Side-chain swaps in an antibody Fv against steroid delta-isomerase

This site on bacterial steroid delta-isomerase mixes greasy side chains with charged residues and exposed backbone. A binder has to cover the former while compensating any polar groups it takes out of water. All structures and outcomes here are computed, not measured.

Target: MTSEALMKQQMQAYIDGFNRSDAQAIADLYADDATVEDPVGAPLRVGKAAIAEFYRASIATGAKLKLAAPIRGSHGNCAAMAFDVELNMPEGRALIHVIDVMSFDEAGRFTSMKAYWGPGDMLLGGQR

Starting Fv, numbered sequentially along each chain: VH: QITLKESGPTLVKPTQTLTLTCTVSGFDEGYLTVHWIRQPPGKALEWLGVILFGSNPKYNAAFMSRLTITKDNSKNQVVLTMNNMDPVDTATYYCARVDILIRGFAYWGQGTLVTVSS VL: DIQMTQSPSSLSASVGDRVTITCKASQDIDNYLAWYQQKPGKAPKLLIYDASNRATGVPDRFSGSGYGTDFTFTISSLQPEDIATYFCQQQYDVPFTFGQGTKLEIK

Predicted starting complex, target first:
Amino acid sequence: MTSEALMKQQMQAYIDGFNRSDAQAIADLYADDATVEDPVGAPLRVGKAAIAEFYRASIATGAKLKLAAPIRGSHGNCAAMAFDVELNMPEGRALIHVIDVMSFDEAGRFTSMKAYWGPGDMLLGGQR
Amino acid sequence: QITLKESGPTLVKPTQTLTLTCTVSGFDEGYLTVHWIRQPPGKALEWLGVILFGSNPKYNAAFMSRLTITKDNSKNQVVLTMNNMDPVDTATYYCARVDILIRGFAYWGQGTLVTVSS
Amino acid sequence: DIQMTQSPSSLSASVGDRVTITCKASQDIDNYLAWYQQKPGKAPKLLIYDASNRATGVPDRFSGSGYGTDFTFTISSLQPEDIATYFCQQQYDVPFTFGQGTKLEIK
């Protein structure tokens, strides 16, 4: 059973990896056969190679993350966080309100990540 | 490769509703995202709004009470609707897109002049 | 809304001349600025994005610079086909806004 403290530490490492533009540090948080669904409803990315490519592309947008609330643990092997993503889209600077939910293995690696944001959660620069 | 074309009426009477269609053709690497921009004769371009992926419209606040942008992905079409037209709305109306790697409007339709008069 | 003030409003120059157009934003827009060329009866053509990057296929004689509020567009050696109106545009905050334009003529 992964501890709540370790889960929250790994969630914070995800934020920190993005904010220093370190795609490999983010990918290293995942188990080898982990999955990413971002956003929920998009095609599932399976395995560390596909996940690493996804984060390299995400970092290329200039994405920066800011927690909107304290990271949440659970009574099990899952944790969640709400954050805002500031990124550079072709349309200009954008903000996305996101909730990530991760599942963990006993070593504290992510086994799954689901990102919840819909079209209305994306804003262009100057919007609230 | 990618082309855009505006279609719709060129003459509209005051108080009527304008409907313009932008048809996008050519290779599209993902998402039907289209901006609407107009240019009154002899004046600066004005950004009206955009419809993003997931049918997510964003509007210029100055027009948002009269403006609706929708899309039909099956037809690769984006529709601008502007209510309560006035002679000051006379302009050339363009649809435009950014390139996936370039900020700024890399792709423009030819534009259509819409005249609002009695 | 971010106001884009462009100068001069018109300009006349000879083939081979260096041409400079300026654009001032009413607030800091970092480098979120584009330059367009528009010929009569035609849609605008993107020349420069992010203040200084040439769009695909744009000749080397076109360049841009600036950051914050003050931006400059330069044609290093004017060619006959460069007769057009040139606009700046900010892409920092919606609504995206455009300068009034500079009409460039050749003597």

Initially, VH L52 and F53 cover target W117, M122 and L124, VH N56 and K58 hydrogen-bond to target backbone, and VL D93 forms a salt bridge with target R93. Each variant is built on and compared with the template, the best design so far.

VH N56Y, in CDR-H2, ranks worse. The asparagine rests on target P119 and hydrogen-bonds to its backbone. A bulky ring may be unable to copy that arrangement, but the variant cannot be placed reliably, so its contacts are unknown.

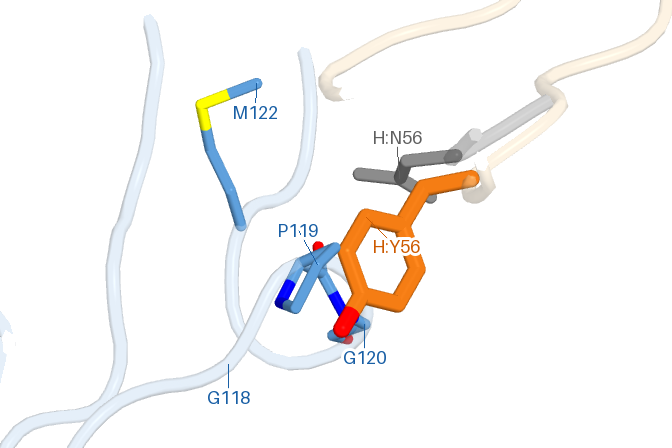
VH N56Y is overlaid on the template's pose near target G118, P119, G120 and M122, with the old side chain gray, the new orange and the target blue. These views use one predicted model apiece and draw its polar contacts as dashes; the text follows the consensus of the predictions, so the two can differ.

With VH Y31F in CDR-H1 and VH L101K in CDR-H3, the modelled interface improves, and both enter the template. Neither position steadily touches the target before or after. VH N56 gains a hydrogen bond to the target M122 backbone and VH K58 meets target L123, but these indirect changes single out neither swap.

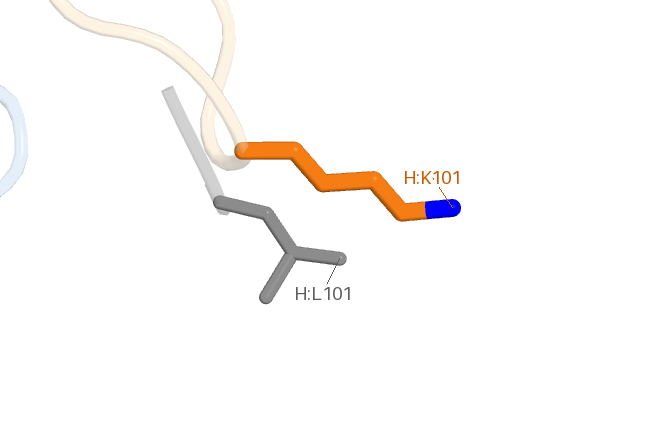
VH L101K is shown with no target residue close enough to draw.

Pairing VH K58N in CDR-H2 with VH R103S in CDR-H3 is predicted to be damaging. The lysine reaches target L123 and the M122 backbone, while the arginine lies against target P90. Shorter side chains may fall short, though no dependable pose emerges to check this.

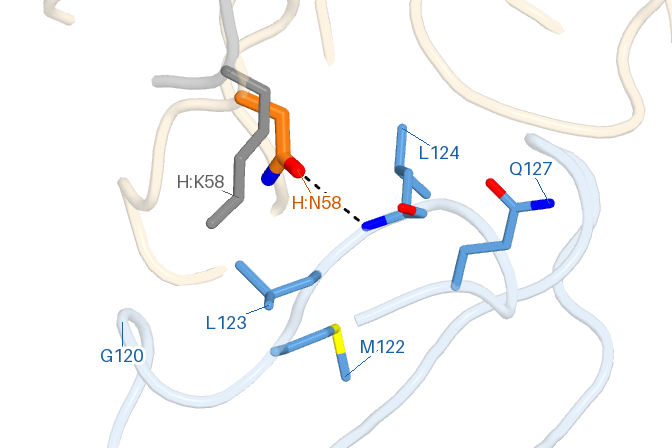
VH K58N is shown with target G120, M122, L123, L124 and Q127.

VH K58Y with VL D93S, in CDR-L3, ranks far worse. Besides replacing the same lysine, this removes an aspartate that pairs with target R93 and contacts target G125 and G126. The lost charge may matter, but the pose is uncertain and the swaps cannot be separated.

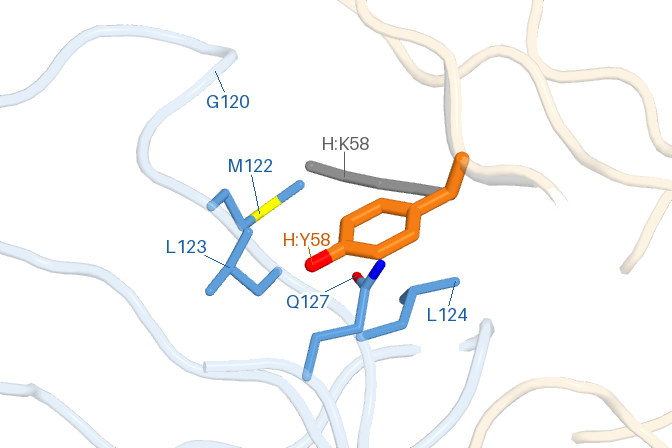
VH K58Y is overlaid on the template's pose near target G120, M122, L123, L124 and Q127.

VH N56V is inferior by the score. Valine touches target W117, P119 and M122, but cannot make the amide's hydrogen bonds to the backbone of the last two. The pose shifts, trading contacts elsewhere. Together with the tyrosine result, this suggests that the position suits a small polar group.

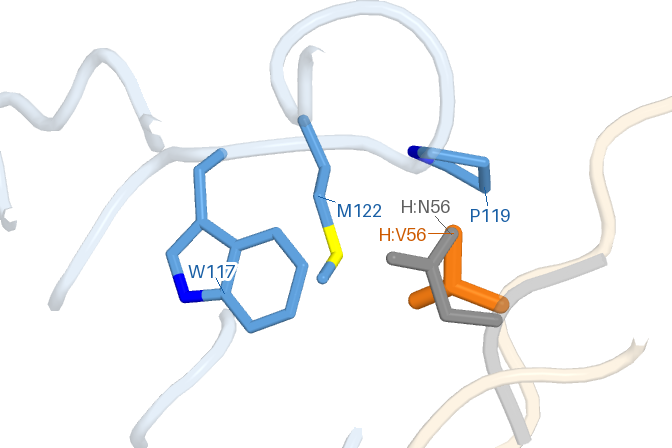
VH N56V is shown with target W117, P119 and M122, the old binder overlaid on the new pose.

The combination of VH G30F in CDR-H1 and VH V98P in CDR-H3 ranks better and becomes the template. Where glycine has no steady contact, phenylalanine reaches target P39 and W117; proline keeps valine's contacts with target P90 and E91. The Fv shifts, bringing VH F31 onto target A57 and T61 and letting VH H35 hydrogen-bond to target E91, while VH K58 and VL Y32 lose hydrogen bonds. Wider nonpolar coverage plausibly outweighs those losses, though either swap could be responsible.

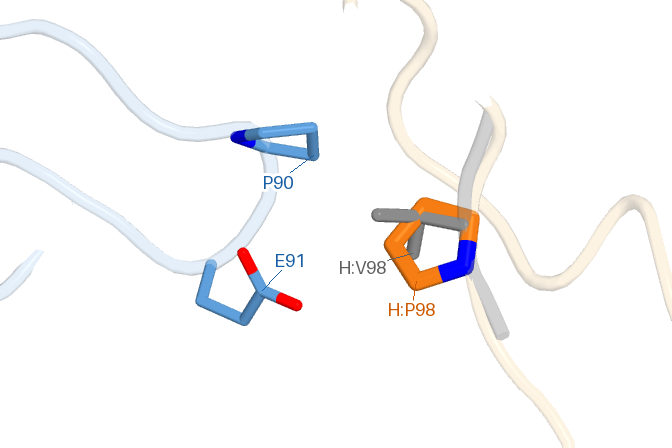
VH V98P is shown with target P90 and E91, the old binder overlaid on the new pose.

Under the reversion VH F31Y, the modelled interface deteriorates. Phenylalanine lies along the target helix at A57, S58 and T61, whereas tyrosine finds no lasting contact. The pose moves, and VH F30 leaves target P39 and W117. The added hydroxyl is probably hard to accommodate against this helix.

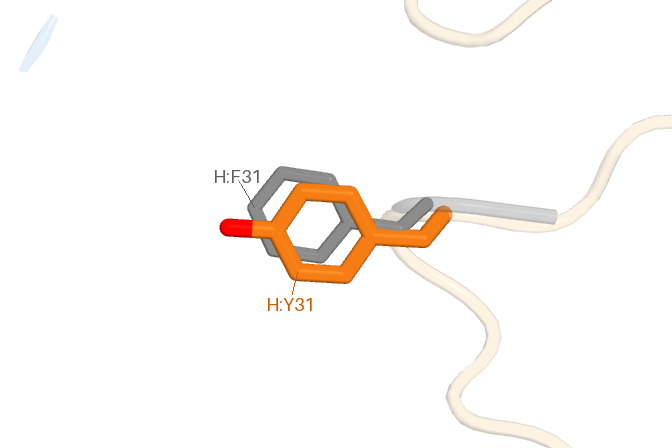
VH F31Y is shown with the old binder overlaid on the new pose and no target residue close enough to draw.

VH F53Y, in CDR-H2, ranks worse. Phenylalanine nestles among target L87, M89, I96, W117 and M122; tyrosine keeps only the last two, and the shifted pose costs VH F30 and F31 contacts as well. This greasy pocket seems to offer a hydroxyl nothing in exchange for shedding its water.

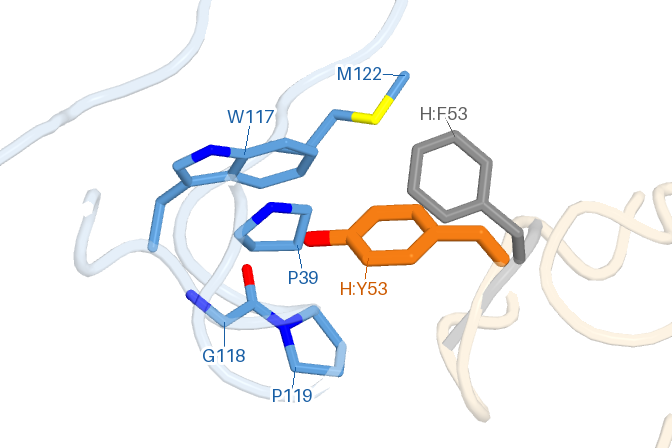
VH F53Y is shown with target P39, W117, G118, P119 and M122, the old binder overlaid on the new pose.

VH K58F is predicted to be advantageous and joins the template. By now the lysine only leans on target L124, and phenylalanine keeps that partner, presumably matching leucine better than a charged chain does. Elsewhere, VH K101 reaches target T61 and VH N56 loses its hydrogen bond to target P119.

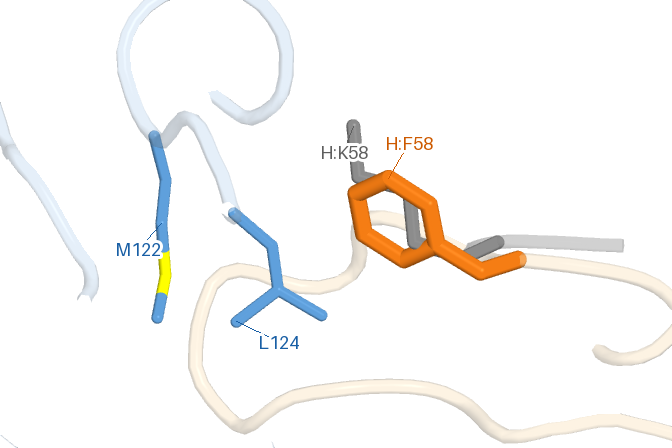
VH K58F is shown with target M122 and L124.

VH F30I with VH F58Y is far inferior by the score. Isoleucine loses the ring's contacts with target F54 and W117. Tyrosine keeps target L124 and adds target L123 and M122, including a backbone hydrogen bond, but the pose shifts and VH F31 leaves target A57 and T61. Loosening CDR-H1 may be the cost, although neither swap is tested alone.

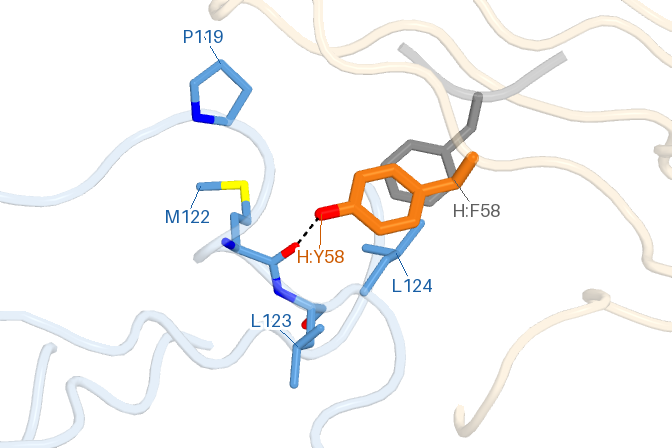
VH F58Y is shown with target P119, M122, L123 and L124.

On the current template, VH N56Y ranks far worse. Asparagine touches target P119 and M122 and hydrogen-bonds to the latter's backbone; tyrosine retains only the proline contact. Again the compact amide appears to fit this stretch of backbone better.

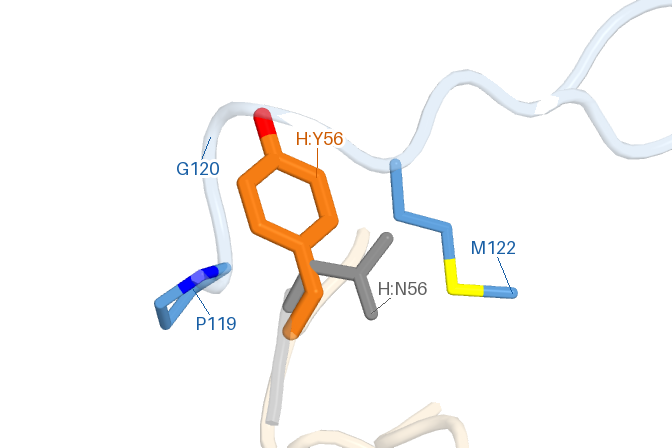
VH N56Y is shown with target P119, G120 and M122.

Shortening a CDR-H1 acid by VH E29D is predicted to be damaging. Neither residue holds a target contact, so the effect looks indirect. Neighbouring VH F30 loses target F54, VH K101 loses target T61, and the VH N56 hydrogen bond moves from target M122 to P119.

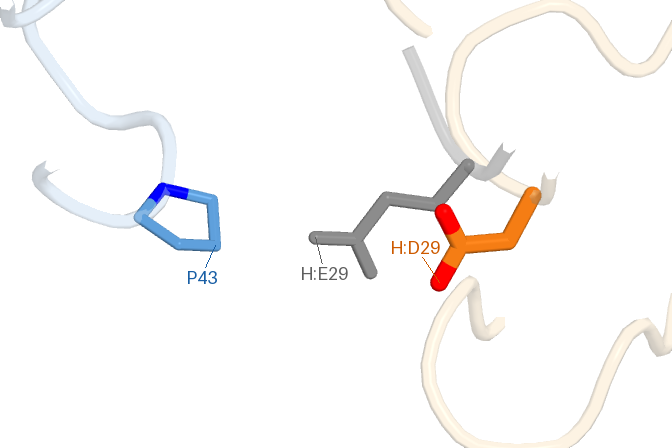
VH E29D is shown with target P43.

VL V94F, in CDR-L3, is superior by the score and is carried forward. Valine makes no steady contact in the template, while phenylalanine reaches target E91 and L124, and VL F96 gives up its contact with that glutamate. The larger side chain probably fills space that valine leaves open.

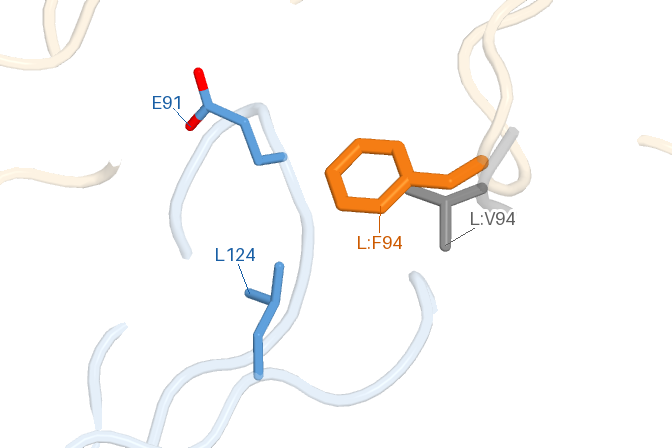
VL V94F is shown with target E91 and L124.

With VH T33Y in CDR-H1 and VH K101V, the modelled interface deteriorates sharply. Threonine only grazes target M89 and E91; tyrosine presses on both and hydrogen-bonds to the glutamate. Valine, like lysine, touches target T61. However, VH F31 loses target A57 and S58, and VH N56 no longer packs against target M122. The new ring may crowd the interface, but the lysine's removal could also contribute.

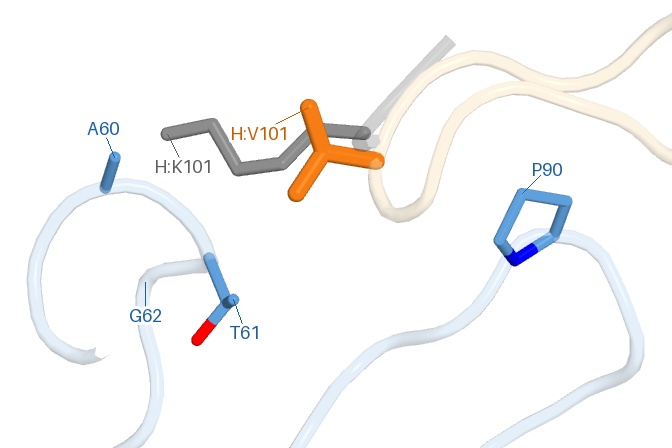
VH K101V is shown with target A60, T61, G62 and P90.

The best design carries VH G30F, Y31F, K58F, V98P and L101K with VL V94F, and ranks far better than the start.

Final Fv: VH: QITLKESGPTLVKPTQTLTLTCTVSGFDEFFLTVHWIRQPPGKALEWLGVILFGSNPFYNAAFMSRLTITKDNSKNQVVLTMNNMDPVDTATYYCARPDIKIRGFAYWGQGTLVTVSS VL: DIQMTQSPSSLSASVGDRVTITCKASQDIDNYLAWYQQKPGKAPKLLIYDASNRATGVPDRFSGSGYGTDFTFTISSLQPEDIATYFCQQQYDFPFTFGQGTKLEIK

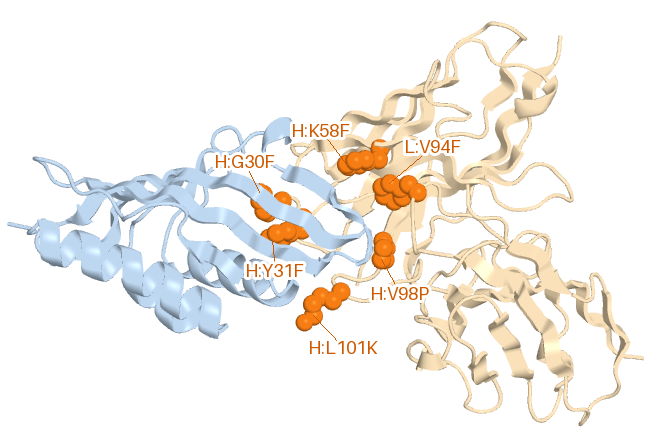
The final complex is shown with the target pale blue, the binder pale orange and side chains that differ from the start as orange spheres.

The predictions favor phenylalanine over this target's nonpolar surfaces: VH F53 in the pocket of target L87, M89, I96, W117 and M122, VH F31 along the helix from target A57 to T61, and VH F58 and VL F94 around target L124. VH F30 against target F54 fits the pattern, although it, VH P98 and VH K101 are only ever swapped in pairs. The favored polar contacts include the small amide of VH N56 on the target M122 backbone and VH H35 on target E91, the latter untested by any swap.

They disfavor tyrosine at VH 31, 53 and 56, valine at VH 56 and aspartate at VH 29. Tyrosine at VH 33 or 58 is suspect on paired evidence only, but those variants suggest that a new hydrogen bond is a poor trade when VH F31 loses its seat on the helix.